The binder, an antibody Fv, covers a patch of loops and adjoining strands on 6-phosphogluconolactonase from Streptococcus, where exposed aromatic side chains lie among charged ones. The structures and all effects on binding described here come from computational prediction, not from laboratory tests.

Target sequence: MSQLLTFDISKRTFSSITLEHSSPSAIYPLKDKNLLFIEHTDYQFSPISFTIYNAETGEQVFHSLKELNPRPHYLEHVHQMDNRRLMIIFSDTLIIYDLQTKKITNKTSLSEDYVSGIWVNP

Starting sequence: VH: QVQLQQSGGGLVQPGGSMKIFCAASGFTFSDFFMDWVRQSPEKGLEWVAEIRTEEFDYETYYAESVKGRFTITRDDSKSRMSLQMNSLRAEDTGIYYCSGGIGIEFYWGQGTTVTVSS VL: DIQLTQTPLSLPVSLGDQASISCRSSQSLLRGNGNNYLHWYLQKPGQSPKLLIYKASNRFSGVPDRFSGSGSGTDFTLKISSVEAEDLGVYFCSQTYSDRTFGGGTKLEIK

Predicted structure:
């Protein structure tokens, strides 16, 4: 079982959370300070799934990437657009993930020719 | 104790076929992606094929050099993986390692030698 | 395919020496997310490879502080600040920027 080590700055204490799914490889804080995006990878460090962890409630929401085709080799970007939506780019695939319904709502294939950066208009 | 025990291998003529096996113990085999990596003096370590878990619909992937000729399979009930090698060529000669992993954790078998020579 | 060239092929050392191993990639391994998909492994005789450093510079859990990785893009270095007997073996770099490939290996051995 995989563990998420947490540190409470004000109390100066550590605690650990057992993650329900193995192979966490990276943690990305989101705009909502209570949410963490946790990337899970295979033995090649390619993303295979992700977990949204709520540090306030302890809730873990897991989503497999098995439906992405072709399979991703890397996580390019994760950005919380608003209180409800994450924009996530796995290799050349952009997905929109709905934090409330816990589903991928959009899936868009990106072309190498026009992807050189990402700008999200406020 | 984690073990990946390999069997099979040996000498085969060019154009021939061979099947090699990997038996796992000491871990939950069905949770691990499995692969084959071969090693030769000319090319060093070379990834050959991967098979994913049931959660990932047992998807398979192959290096271009073996695609169409090799078939990786697994039997989770027997904790066993195999590699069927057809239309073998001299450049397929090497030591074949099974390995298994998830995330940054992976294990290797002891290796089995496949020699393709007339 | 991405080719990885390691130097030196053999690195004789005395215990306590600093060791430095180079891995050069035929193309950049840096992605837009800021990560370099280059990893370092140690294979001791008769053992499975063990992960030391992932994504160029991140020390895997339980790996001693004497191991460090650096570099970006095409040029990467593994350093051992003070070689111990347990560090002897063959070091491999490996990339997962695309389909996995390996460096040729560097044997760390006693003079």
């Amino acid at each position: 079982m995989s563990q998420l080590l947490t540190f409470d700055i004000s109390k100066r204490t550590f605690s650990s959370i057992t993650l329900e799914h193995s192979s966490p490889s990276a943690i990305y804080p989101l705009k909502d300070k209570n949410l963490l995006f946790i990337e899970h990878t295979d033995y090649q460090f390619s993303p295979i799934s992700f977990t949204i962890y709520n540090a306030e409630t302890g809730e873990q929401v897991f989503h497999s990437l098995k439906e992405l085709n072709p399979r991703p080799h890397y996580l390019e970007h994760v950005h919380q657009m608003d209180n409800r939506r994450l924009m996530i780019i796995f290799s050349d695939t952009l997905i929109i993930y709905d934090l409330q319904t816990k589903k991928i709502t959009n899936k868009t294939s990106l072309s190498e020719d026009y992807v050189s950066g990402i700008w999200v208009n406020p | 104790q984690v073990q990946l025990q390999q069997s099979g291998g040996g000498l085969v003529q060019p154009g021939g076929s061979m099947k090699i096996f990997c038996a796992a113990s000491g871990f939950t085999f069905s949770d691990f992606f499995m692969d084959w990596v071969r090693q030769s003096p000319e090319k060093g370590l070379e990834w050959v094929a991967e098979i994913r878990t049931e959660e990932f619909d047992y998807e398979t992937y192959y290096a271009e050099s073996v695609k169409g000729r090799f078939t990786i399979t697994r039997d989770d009930s027997k904790s066993r993986m195999s590699l069927q090698m057809n239309s073998l060529r001299a450049e397929d000669t090497g030591i074949y390692y099974c390995s298994g992993g998830i995330g940054i954790e992976f294990y290797w078998g002891q290796g089995t030698t496949v020699t393709v020579s007339s | 395919d991405i080719q990885l060239t390691q130097t030196p092929l053999s690195l004789p050392v005395s215990l306590g020496d600093q060791a430095s191993i180079s891995c050069r990639s035929s193309q950049s391994l840096l992605r837009g997310n800021g990560n370099n998909y280059l990893h370092w492994y140690l294979q001791k005789p008769g053992q499975s490879p063990k992960l030391l450093i992932y994504k160029a510079s991140n020390r895997f859990s339980g790996v001693p502080d004497r191991f460090s990785g650096s570099g970006s893009g095409t040029d990467f270095t593994l350093k051992i600040s003070s070689v111990e007997a347990e560090d002897l073996g063959v070091y491999f770099c490996s990339q997962t920027y695309s389909d996995r490939t390996f460096g040729g290996g560097t044997k760390l051995e006693i003079k």

Binder residues carry H: for the heavy chain or L: for the light chain, numbered sequentially along each; target residues have no prefix. At the start, the heavy chain meets D42, Y43, I48, K66 and R71, and the light chain meets Q44, F45 and Y74 to E76. Each design modifies the parent sequence, the best one so far.

## Design 1

When it comes to H:F56Y + L:G32L, predicted binding stays about where it was. In CDR-H2, tyrosine keeps the phenylalanine's packing on I48 but exchanges K66 for S64. In CDR-L1, leucine packs on E76 and makes a backbone hydrogen bond to it, where glycine only grazed it. Neither change is kept.

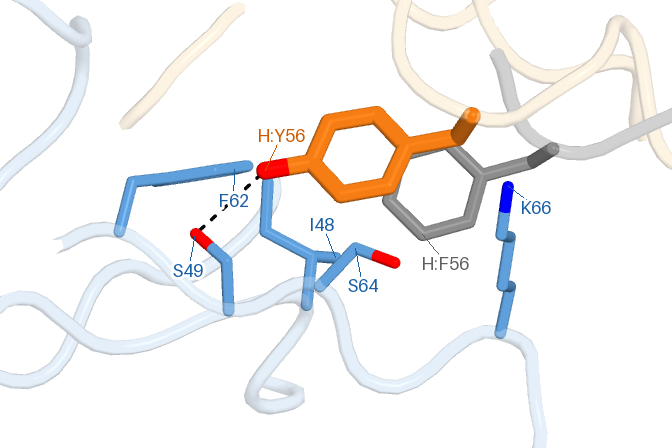
H:F56Y near I48, S64 and K66, with the old side chain gray, the new one orange and target residues blue. Throughout, dashed lines are the polar contacts of just the one model drawn; the discussion ignores those that don't recur across predictions.

## Design 2

The modelled interaction of the H:F106E variant gains greatly in strength over the parent sequence. This CDR-H3 phenylalanine had no lasting target contact, whereas glutamate packs on Y43. H:S99 gains hydrogen bonds to Y43 and H:I102 reaches I48, although H:G103 loses its backbone bond to Y43. The smaller, polar side chain may let the loop settle better around the tyrosine. This becomes the parent sequence.

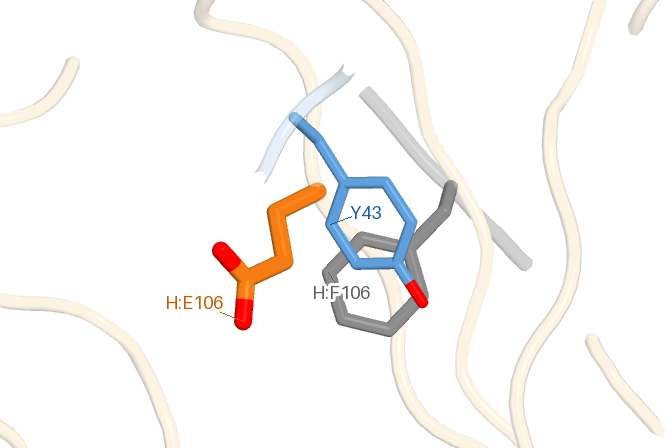
H:F106E beside Y43.

## Design 3

The H:E55I + H:G100S variant's affinity is estimated to be far lower than that of the parent sequence. Isoleucine cannot replace the CDR-H2 glutamate's hydrogen bond to S64 and merely brushes R71. Serine in CDR-H3 gains a backbone bond to Q44, but the binder shifts, and the H:D35–Y43 and H:F33–I48 contacts disappear. Either change could be responsible, and both are dropped.

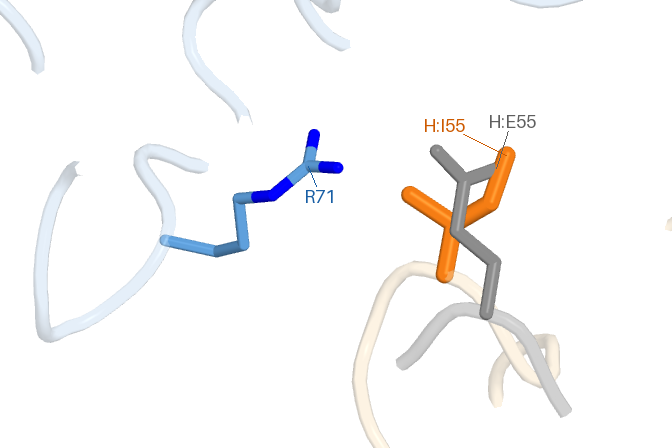
H:E55I near R71, with the old binder laid onto the new pose.

## Design 4

With H:I104Q + H:E106I, both in CDR-H3, predicted binding gets much worse. Glutamine gives up the packing of H:I104 on F45, a ring well suited to a nonpolar partner. H:I106 still packs on Y43, but the H:S99 hydrogen bonds to it are lost. Simply touching Y43 from this position therefore seems insufficient, though the two changes cannot be separated. The parent sequence stands.

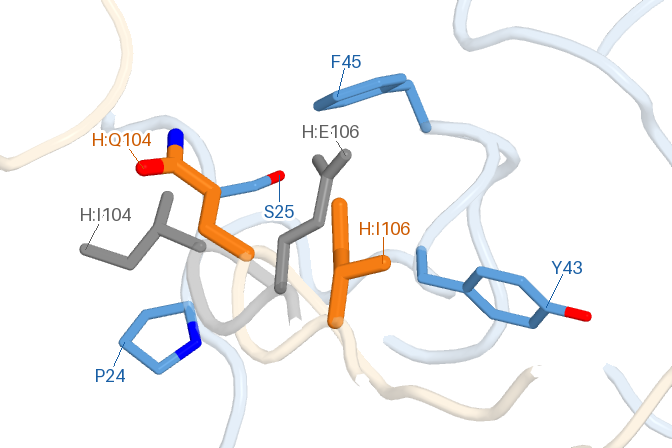
H:I104Q + H:E106I with P24, S25, Y43 and F45.

## Design 5

The interaction made by the H:F56Y + H:I102W variant is predicted to gain strength over the parent sequence. H:Y56 keeps I48 but leaves K66 and R71 for S49 and F62, hydrogen-bonding to S49 as its new hydroxyl allows. The CDR-H3 tryptophan retains isoleucine's packing on S23 and I48 and adds packing and a hydrogen bond at S22. H:E55 now bonds to H21, while H:S99 releases Y43. Both larger aromatics can combine burial with hydrogen bonding, which may explain the gain, and both are carried forward.

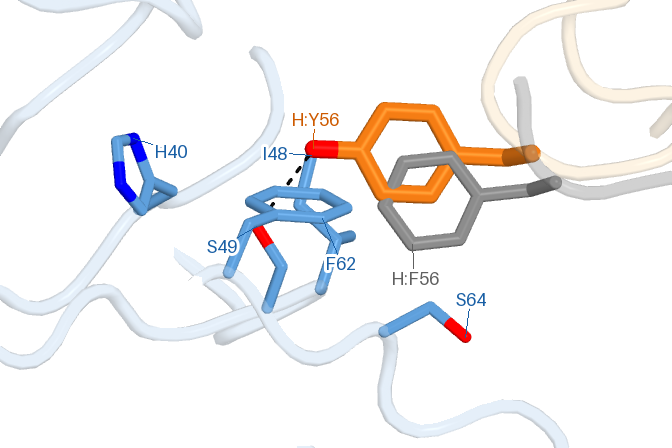
H:F56Y near I48, S49 and F62, with the old binder laid onto the new pose.

## Design 6

The L:G32L variant's affinity is estimated to be close to that of the parent sequence. Glycine already makes the backbone bond to E76; leucine preserves it and adds packing on E76, V115, S116 and G117. This extra contact alone brings no clear computed benefit, and the change is not kept.

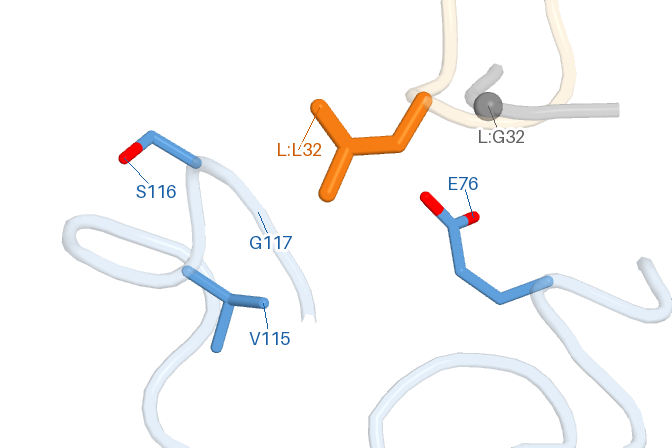
L:G32L with E76, V115, S116 and G117.

## Design 7

As for L:G32L + L:T96M, predicted binding is essentially unchanged. Leucine now also reaches I118. In CDR-L3, methionine still packs on Q44 but lacks the hydroxyl with which threonine bonded to its backbone. The H:E50–Q44 bond and L:H39–F45 packing also go. Gains and losses may cancel or may each be small; the parent sequence remains.

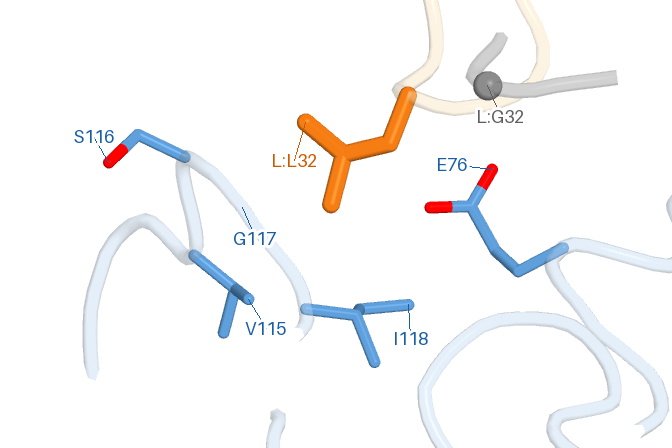
L:G32L with E76 and V115 to I118.

## Design 8

The modelled interaction of the L:Y54F + L:D99K variant loses much of its strength against the parent sequence. At the framework position, phenylalanine packs on F45 as tyrosine did. In CDR-L3, aspartate formed a salt bridge with R71 and hydrogen bonds with H73, whereas lysine holds no contact. The binder moves, and H:E50 also loses its bridge to R71. Reversing a charge opposite an arginine is the likelier cause. Both changes are discarded.

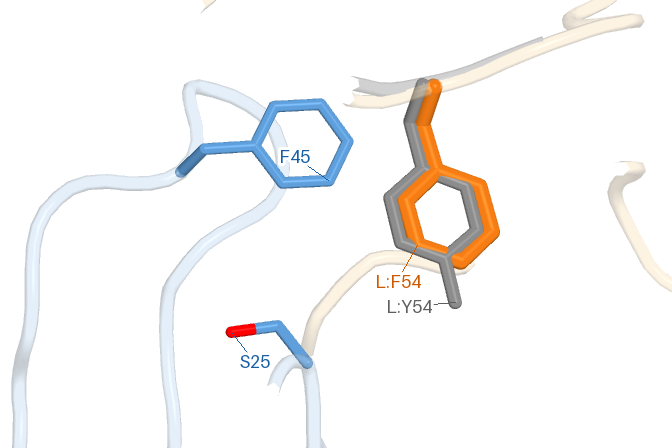
L:Y54F near S25 and F45, with the old binder laid onto the new pose.

## Design 9

The H:W102K + L:G32L + L:Y97V variant's affinity is estimated to be higher than that of the parent sequence. Lysine only skims S22, S23 and Y43, surrendering the tryptophan's packing and hydrogen bond. Leucine covers E76 and S116 to I118, and valine in CDR-L3 keeps tyrosine's packing on Y74. Hydrogen bonds form from H:S99 to Y43 and L:R100 to Q44, while L:R31 loses its salt bridge with E76. Leucine alone was neutral, so the gain probably involves the other changes or the combination. All three enter the parent sequence.

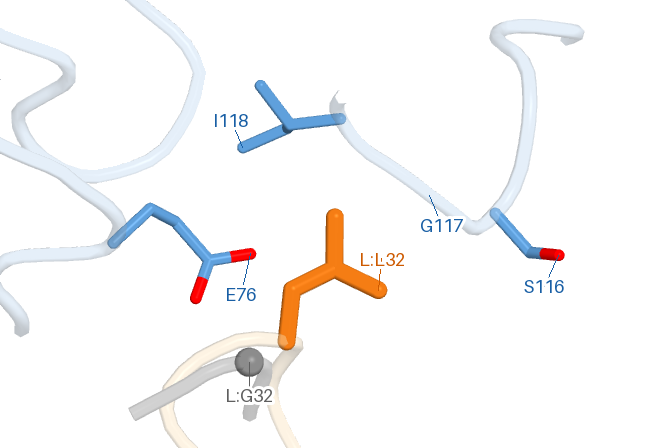
L:G32L with E76, S116, G117 and I118.

## Design 10

When it comes to H:G103S + H:E105D, predicted binding gets worse. Both original CDR-H3 residues touched the target only lightly. Serine adds packing on S23 and a backbone bond to Y43, while aspartate remains marginal. The L:N33–E76 and L:R100–Q44 hydrogen bonds are lost. The local contacts do not explain the decline, though glycine's flexibility may matter. Neither change is retained.

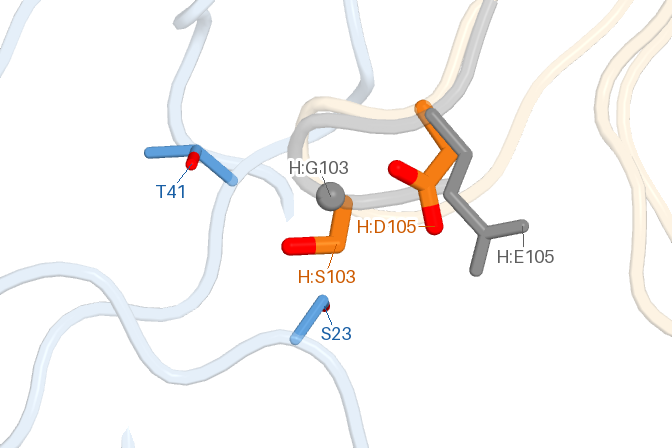
H:G103S + H:E105D with S23 and T41.

## Design 11

The interaction made by the H:G100F + H:K102R + L:Y37A variant is expected to lose strength against the parent sequence. The two CDR-H3 positions go from slight contact to no stable contact, and alanine in CDR-L1 is too short to replace tyrosine's packing on Y74. Both H:D35 and H:S99 lose their hydrogen bonds to Y43. Poorer engagement of these two target tyrosines plausibly accounts for the result, and the changes are dropped.

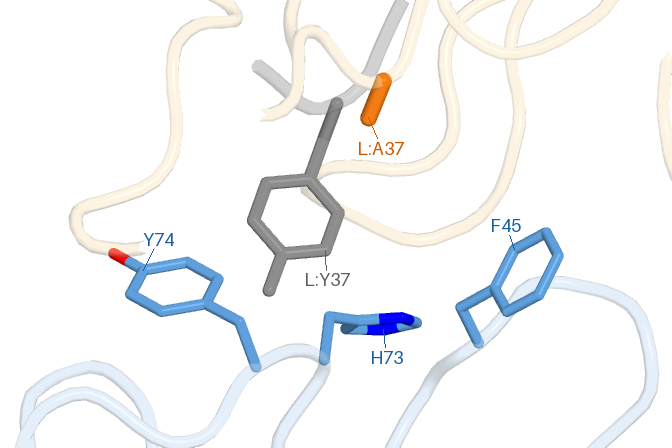
L:Y37A with F45, H73 and Y74.

## Design 12

The L:Y54K variant's affinity is estimated to be near that of the parent sequence. Lysine packs on F45 in place of tyrosine, presumably through its long aliphatic stem. An aromatic ring thus appears dispensable at this framework position, but the parent sequence keeps its tyrosine.

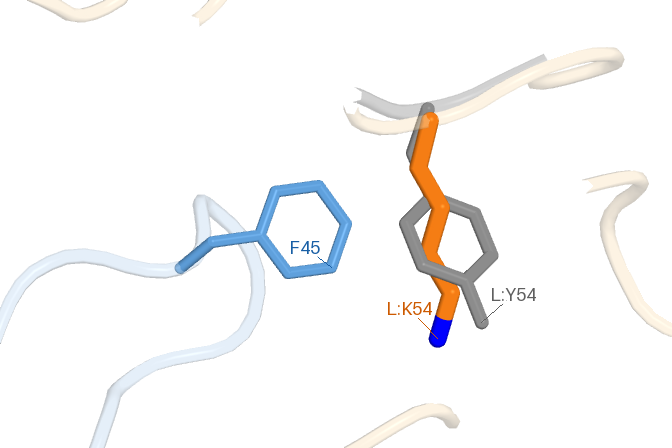
L:Y54K beside F45.

## Design 13

With H:E55Q + H:G100W + H:G103H, predicted binding worsens. Glutamine loses the glutamate's hydrogen bond to H21, and the bulky replacements for the CDR-H3 glycines still make only glancing contact. H:Y56 trades S49 for K66 and the I48 backbone, and H:S99 lets go of Y43. Every design replacing either glycine has fared worse, which suggests a loop with little tolerance for side chains there, although other changes were always present. The parent sequence stands.

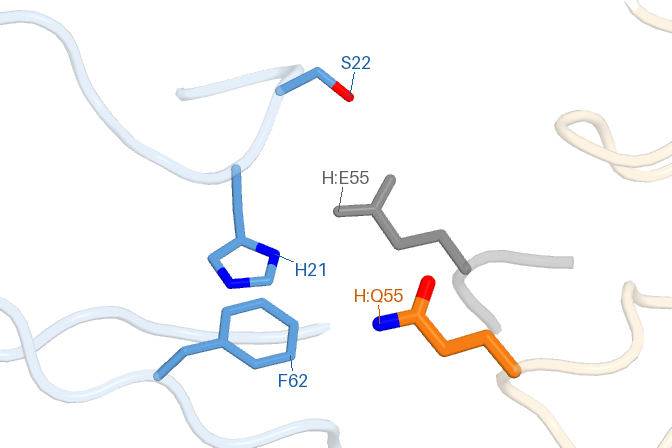
H:E55Q with H21, S22 and F62.

## Design 14

The modelled interaction of the H:F33Y + H:R52Y + L:V97Y variant is far weaker than that of the parent sequence. In CDR-H1, H:Y33 keeps its packing on D42, Y43 and I48 and adds a bond to S23. In CDR-H2, H:Y52 removes a positive charge near R71 and hydrogen-bonds to D42 and R71. However, the restored L:Y97 scarcely reaches Y74, on which valine packed, and CDR-L1 loses contacts with E76, G117 and I118. The heavy-chain gains may come at the light chain's expense, and nothing is kept.

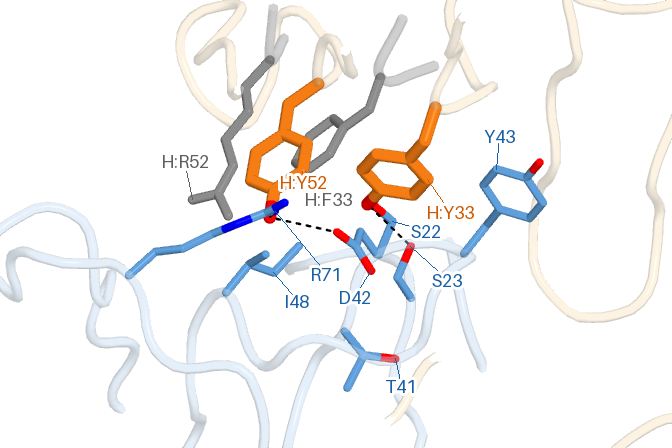
H:F33Y + H:R52Y with S23, D42, Y43, I48 and R71.

## Design 15

The H:D35T + H:E50K + L:L32Y variant's affinity is estimated to be far below that of the parent sequence. Threonine in CDR-H1 loses aspartate's hydrogen bond and packing with Y43. Lysine in CDR-H2 forms a salt bridge with D42 in place of glutamate's bridge with R71. L:Y32 leaves S116 to I118 for Y28, H77 and V78, and the binder repositions. The new contacts apparently cannot make up for those of the two acids, though no change is isolated. All are discarded.

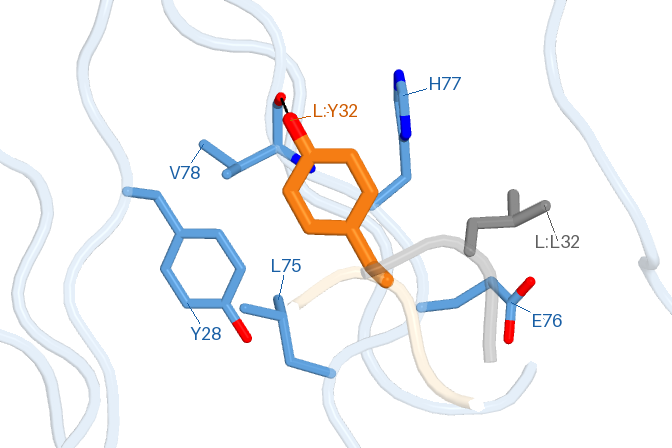
L:L32Y with Y28 and L75 to V78, the old binder laid onto the new pose.

## Design 16

As for L:Y54M + L:S98N, predicted binding stays much as it was. Methionine takes over tyrosine's packing on F45, again suggesting a tolerant position. In CDR-L3, asparagine is as peripheral to H73 as serine was. The parent sequence is retained.

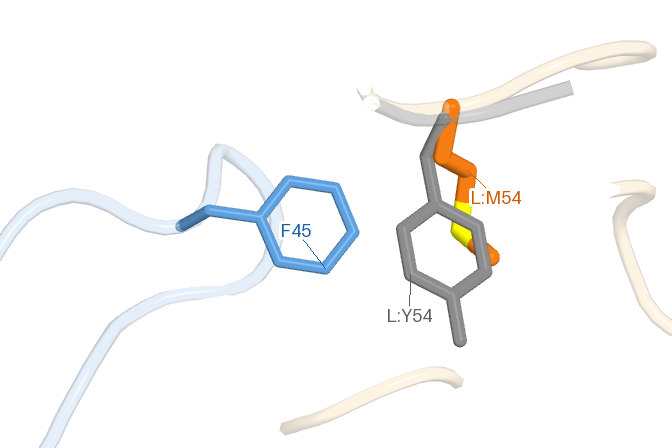
L:Y54M beside F45.

## The resulting interface

The best sequence is design 9, which differs from the start by H:F56Y + H:I102K + H:F106E + L:G32L + L:Y97V. It is predicted to bind far better, with a confidently modelled interface.

Final sequence: VH: QVQLQQSGGGLVQPGGSMKIFCAASGFTFSDFFMDWVRQSPEKGLEWVAEIRTEEYDYETYYAESVKGRFTITRDDSKSRMSLQMNSLRAEDTGIYYCSGGKGIEEYWGQGTTVTVSS VL: DIQLTQTPLSLPVSLGDQASISCRSSQSLLRLNGNNYLHWYLQKPGQSPKLLIYKASNRFSGVPDRFSGSGSGTDFTLKISSVEAEDLGVYFCSQTVSDRTFGGGTKLEIK

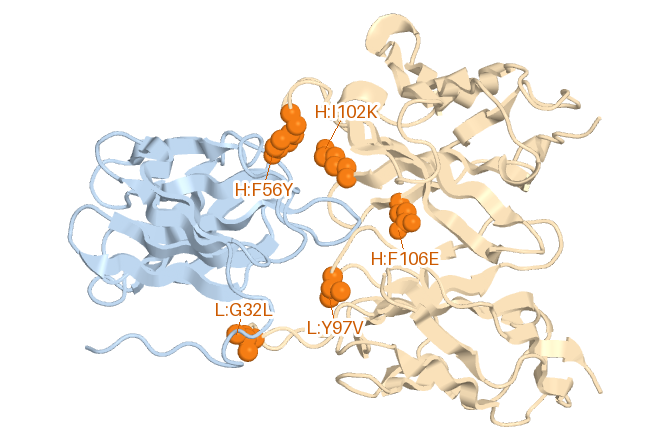
The final complex, with the target pale blue, the binder pale orange and changed side chains as orange spheres.

The predictions favor a binder that surrounds Y43 with the H:F33 ring and the polar H:D35, H:S99 and H:E106, the last giving the clearest single-change gain. They favor acids at H:E50 and L:D99 facing R71 and at H:D57 facing K66, with hydrogen-bonding partners for H21 (H:E55) and Q44 (L:R100). Aromatic or aliphatic packing suits I48 and F62 (H:Y56) and Y74 (L:Y37 and L:V97). F45 accepts varied long side chains in place of L:Y54, while L:L32 packing seems optional.

Although the evidence comes from combined changes, the predictions argue against lysine in place of the acids facing R71, replacing H:G100 or H:G103, making H:I104 polar or truncating L:Y37. Extra contacts are not favored when they come with the loss of established ones around Y43, R71 and Y74.